The surface this nanobody covers on its target, a cytoplasmic protein, combines a hydrophobic patch between a helix and neighboring strands with a polar rim rich in lysine and arginine.

Target sequence: MAGYIALLRGINVGKKNRIKMVDLKQLFVNMGFGEVQTYIQSGNVLFKSNEDEEPLRKKIELGFETAFGIEVSVVLRTAEELEWIIQDCPYTKEVVAEADLSSEGESLYVVLLIHAPSQEKIELLDTYTTESDEYRIEGRNVYLLFRHGIRNSRLADNLAKLGVPATVRNWKTINKLGMLAKDI

Starting nanobody: EVQLVESGGGVVQPGGSLRLSCAASGFDFEYLTMSWVRQAPGKGPEWVSAISPNGGETYYADSVKGRFTISRDNSKNTLYLQMNSLRPEDTALYYCAKDNPLFPDVGLQISSQGTLVTVSS

All structures and outcomes here come from computation, not measurement. Numbering is sequential along each chain, rather than by an antibody scheme, and mutated positions always belong to the binder.

What happens with Y to V at position 31 and K to W at position 98? Y31 rests against target K161, while K98 hydrogen-bonds to the target's R151 backbone and salt-bridges its D157.

Prediction: The variant ranks worse than the start. No reliable pose emerges, though losing the salt bridge may contribute.

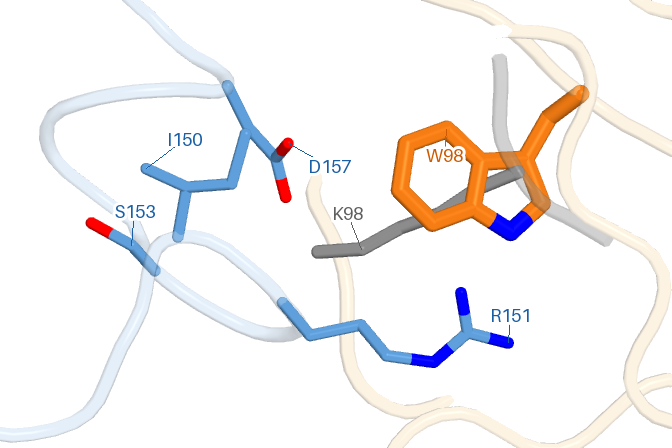
K to W at position 98 near target R151 and D157, with the old side chain gray, the new orange and target residues blue. Dashes in these pictures mark polar contacts in a single prediction; the text goes by what most predictions agree on, which may be fewer bonds.

How about L to F at position 102 and F to Y at position 103? L102 touches target R9, L159 and A166; F103 nestles among target residues including Y109, I150 and V168.

Prediction: This pair underperforms in silico. Its placement is uncertain, but the hydrophobic patch may resist extra bulk or a hydroxyl.

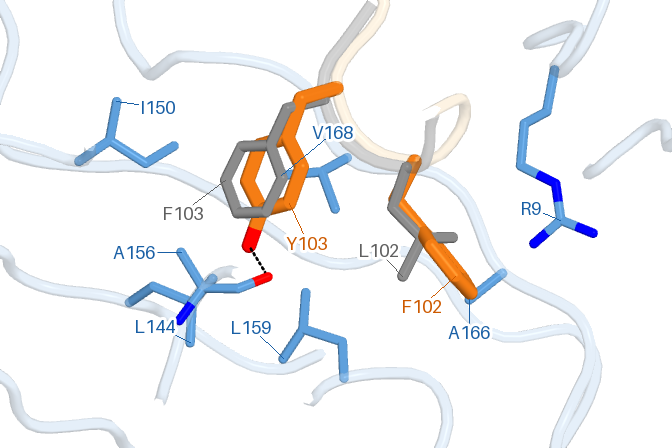
L to F at position 102 and F to Y at position 103, near target I150, L159 and V168.

What of L to M at position 102 with D to E at position 105? L102 pairs backbones with target V168, and D105 hydrogen-bonds to target S42, N170 and T173.

Prediction: Predicted binding is stronger, making this the running best. M102 keeps the backbone bond and adds packing on target V168, while E105 lies against target R169 and bonds to N170 and T173. Flexibility and reach may both help.

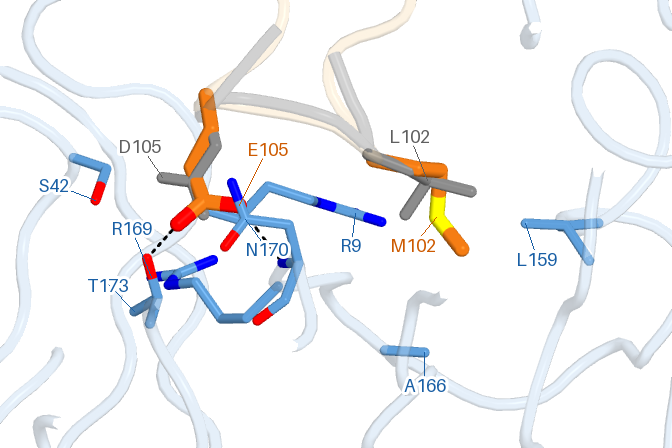
L to M at position 102 and D to E at position 105, near target L159, N170 and T173.

Where do N to Q at position 100 and P to L at position 104 lead? N100 bonds to the target's A156 backbone, and P104 touches its S42.

Prediction: The design ranks worse and is dropped. Q100 bonds to target I150 and D157, and L104 meets target V13. The pose shifts, breaking bonds to the target's V168 and N170 backbones, a plausible cost.

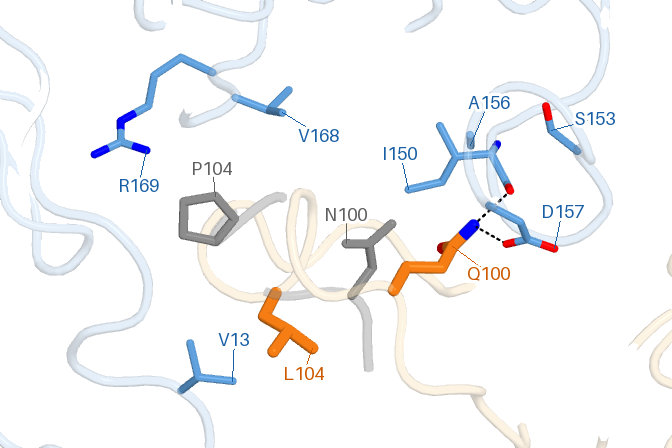
N to Q at position 100 and P to L at position 104, near target V13, I150 and D157.

What if P to L at position 104 comes instead with M to R at position 102? P104 touches target S42, and M102 contacts target R9, L159, A166 and V168.

Prediction: Predicted binding is far weaker, with no dependable pose. Arginine probably fits poorly among hydrophobic groups and another positive charge.

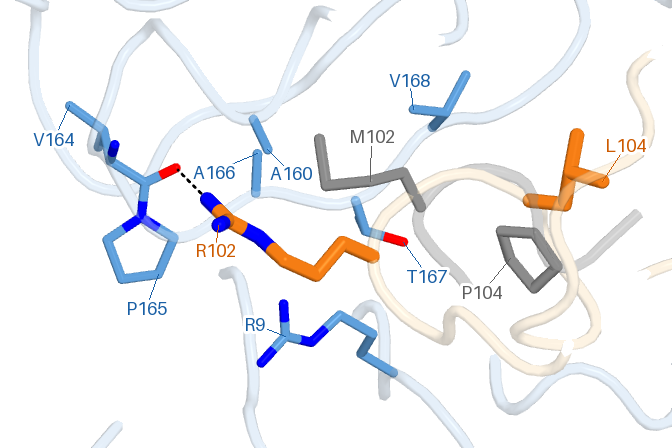
M to R at position 102 and P to L at position 104, near target R9, A166 and V168.

How does a step combining F to H at position 27, Y to Q at 31, P to K at 101 and M to F at 102 fare? F27 grazes target D157, Y31 touches target K161, P101 brushes target R9, and M102 occupies the hydrophobic patch.

Prediction: It is far inferior by the score. The nanobody sits differently, with H27 and Q31 disengaged, K101 skimming target R9, and F102 contacting target R9 and A160. The ring may fit badly, but no mutation can be singled out.

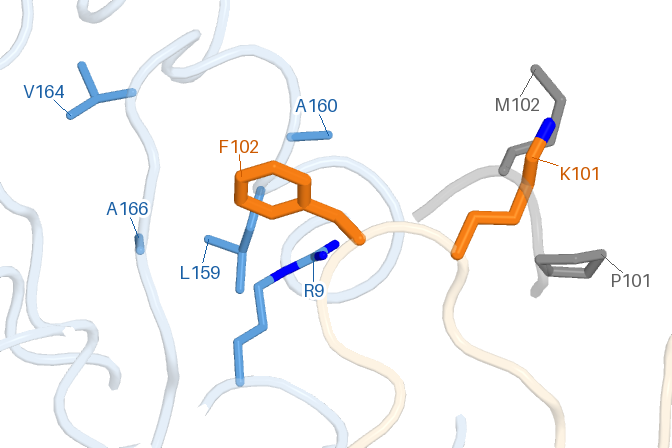
M to F at position 102 and P to K at position 101, near target R9 and A160, with the old binder overlaid on the new pose.

What follows from T to I at position 58 and P to E at position 101? T58 has no lasting contact, and P101 only brushes target R9.

Prediction: The pair outperforms the running best in silico and is kept. I58 stays disengaged, while E101 salt-bridges target K16, so charge pairing seems the likelier explanation.

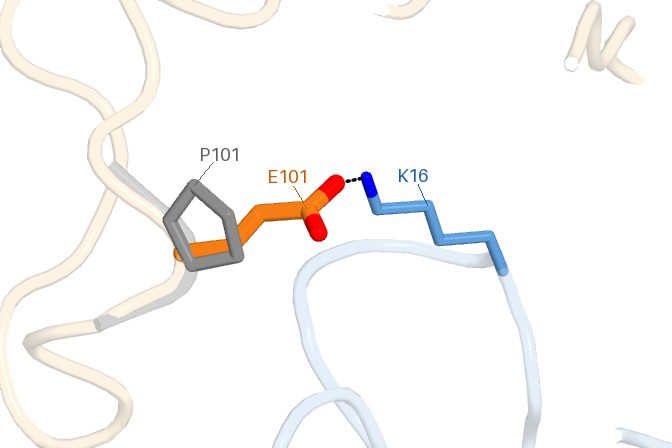
P to E at position 101, near target K16.

What about Y to D at position 31, T to K at 33, N to H at 100 and V to I at 106? Respectively, the old residues touch target K161, graze its K16, bond to its A156 and lean on its I150.

Prediction: This step ranks better, and all four carry forward. D31 salt-bridges target K161, H100 and I106 press against target I150, and K33 lacks a steady partner. Charge and packing could each contribute.

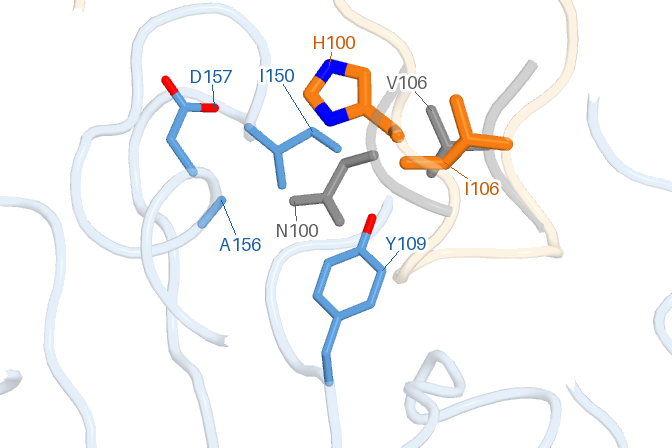
N to H at position 100 and V to I at position 106, near target Y109, I150 and A156.

Do F to L at position 29 and K to G at position 33 matter? Neither old residue consistently touches the target.

Prediction: The result is superior by the score and becomes the running best. The new residues make no steady contact either. Binder V2 gains packing on target R154 and D157 as other contacts disappear, leaving the cause unclear.

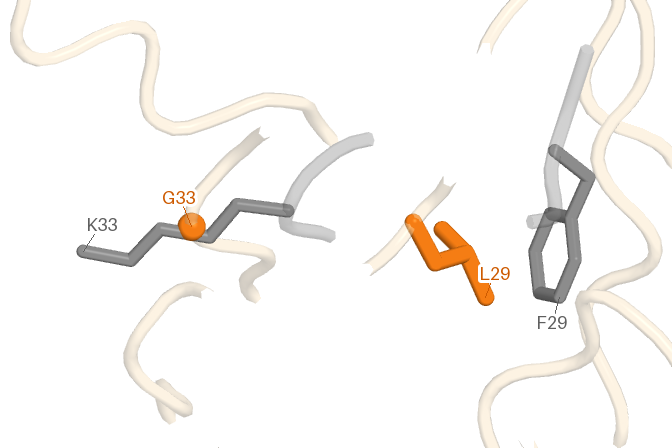
K to G at position 33 and F to L at position 29, with no target residue close enough to draw.

What comes of reverting D to Y at position 31, H to N at 100, M to L at 102 and E to D at 105? Their current target partners include K161, A156, V168 and N170, respectively.

Prediction: The reversion ranks far worse. N100 still bonds to target A156, but Y31 lacks the salt bridge, L102 loses packing on target V168, and D105 hardly reaches its neighbors. These losses probably add up.

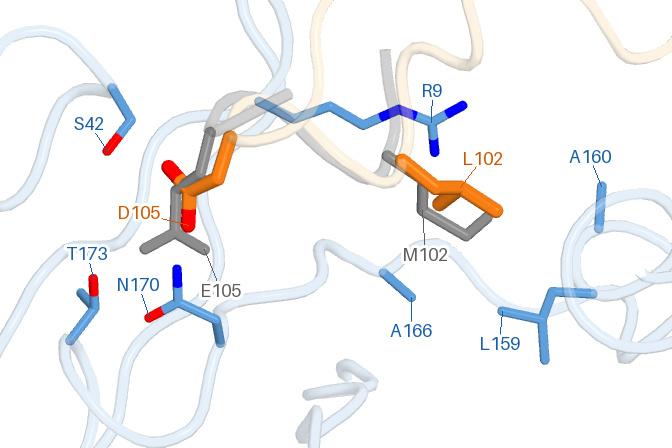
M to L at position 102 and E to D at position 105, near target L159, N170 and T173.

How do D to L at position 31 and L to W at position 32 compare with the running best? D31 pairs with target K161, and L32 rests on target D157.

Prediction: They underperform by a wide margin in silico. W32 retains its contact, but L31 disengages, suggesting that the missing salt bridge matters.

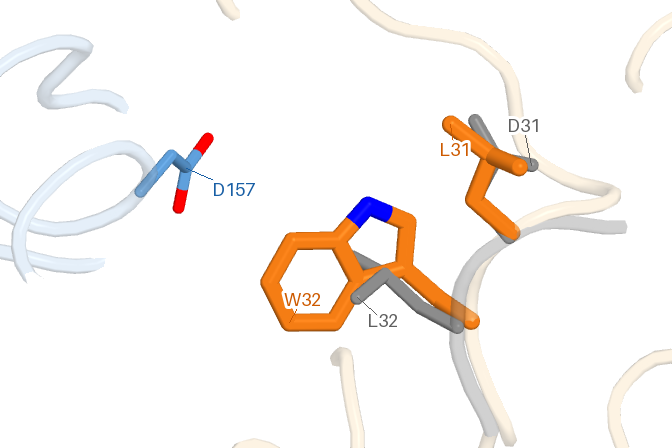
D to L at position 31 and L to W at position 32, near target D157, with the old binder overlaid on the new pose.

What do G to S at position 26 and P to W at position 104 bring? The G26 backbone bonds to target N158, and P104 now touches target S42 and R169.

Prediction: Much weaker binding is predicted. With no trustworthy pose, crowding by tryptophan or altered loop shape remains a guess.

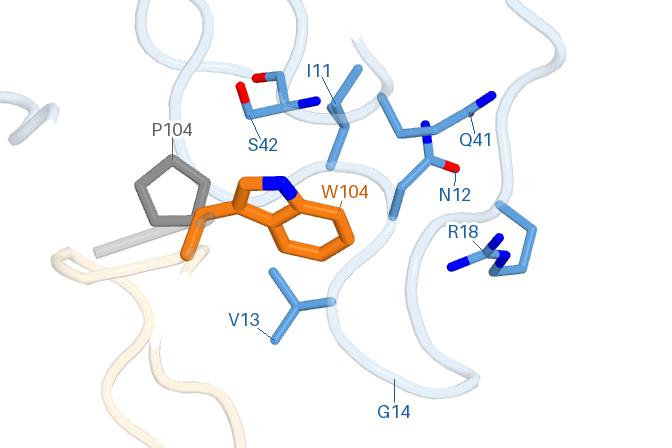
P to W at position 104, near target V13, Q41 and S42.

And G to D at position 26 with D to W at position 31? G26 bonds to target N158, while D31 engages target A160 and K161.

Prediction: By the score, this variant is far inferior. D26 only skims target R154 and N158, and W31 keeps just the A160 contact. Losing both polar links may be responsible.

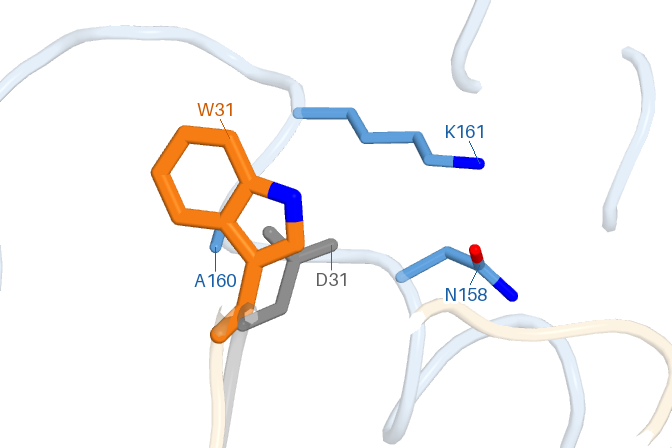
D to W at position 31, near target N158, A160 and K161.

What is the effect of D to S at position 99 and Q to Y at position 109? D99 salt-bridges target K16, and Q109 grazes target R151.

Prediction: Predicted binding is weaker. Y109 packs against and bonds to target R151, but apparently cannot offset the lost salt bridge and the R151 contacts that binder I110 and S111 give up.

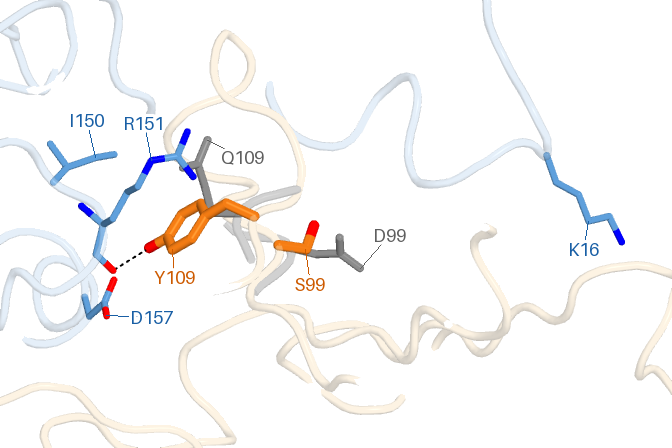
D to S at position 99 and Q to Y at position 109, near target K16 and R151.

How do G to P at position 26 and Y to D at position 59 fare? G26 bonds to target N158, and Y59 lies against target K16.

Prediction: This step ranks far worse. P26 touches target R154 instead, D59 meets target K16 without a salt bridge, and binder V2 loses contacts. Proline may distort this edge of the interface.

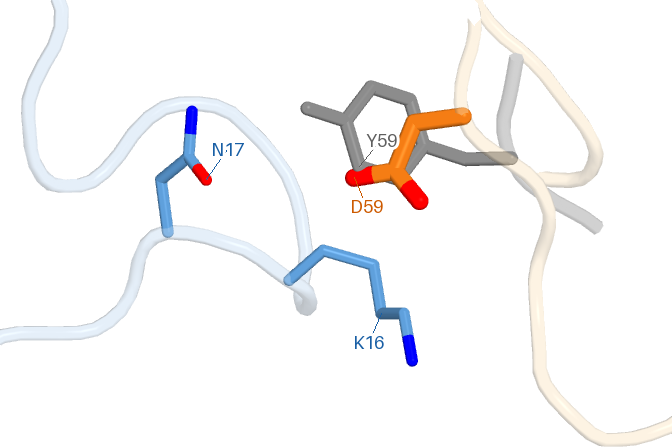
Y to D at position 59, near target K16 and N17.

The overall best carries L29, D31, G33, I58, H100, E101, M102, E105 and I106. It ranks far better than the start, with a confidently modelled interface.

Final nanobody: EVQLVESGGGVVQPGGSLRLSCAASGFDLEDLGMSWVRQAPGKGPEWVSAISPNGGEIYYADSVKGRFTISRDNSKNTLYLQMNSLRPEDTALYYCAKDHEMFPEIGLQISSQGTLVTVSS

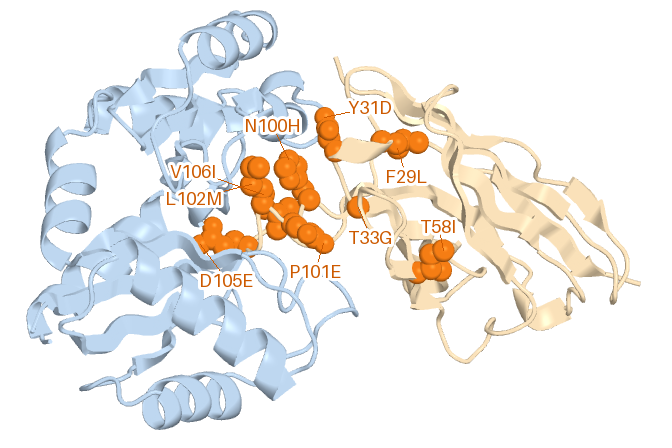
The whole final complex, with the target pale blue, the binder pale orange and side chains that differ from the start as orange spheres.

The predictions favor a binder loop that covers the hydrophobic patch: flexible M102 against target L159 and V168, with aromatic F103 and aliphatic I106 against target Y109 and I150. Alongside, H100 bonds to the target's A156 backbone, and the long E105 reaches its N170 and T173. Around the rim they favor complementary charges, with binder D28 and D31 facing target K161, binder D99 and E101 facing target K16, and binder K98 facing target D157.

They disfavor removing those charge pairs, putting a ring or a positive charge at binder position 102, and replacing binder G26 or P104. Because every step combines mutations, each of these single-position lessons remains an inference.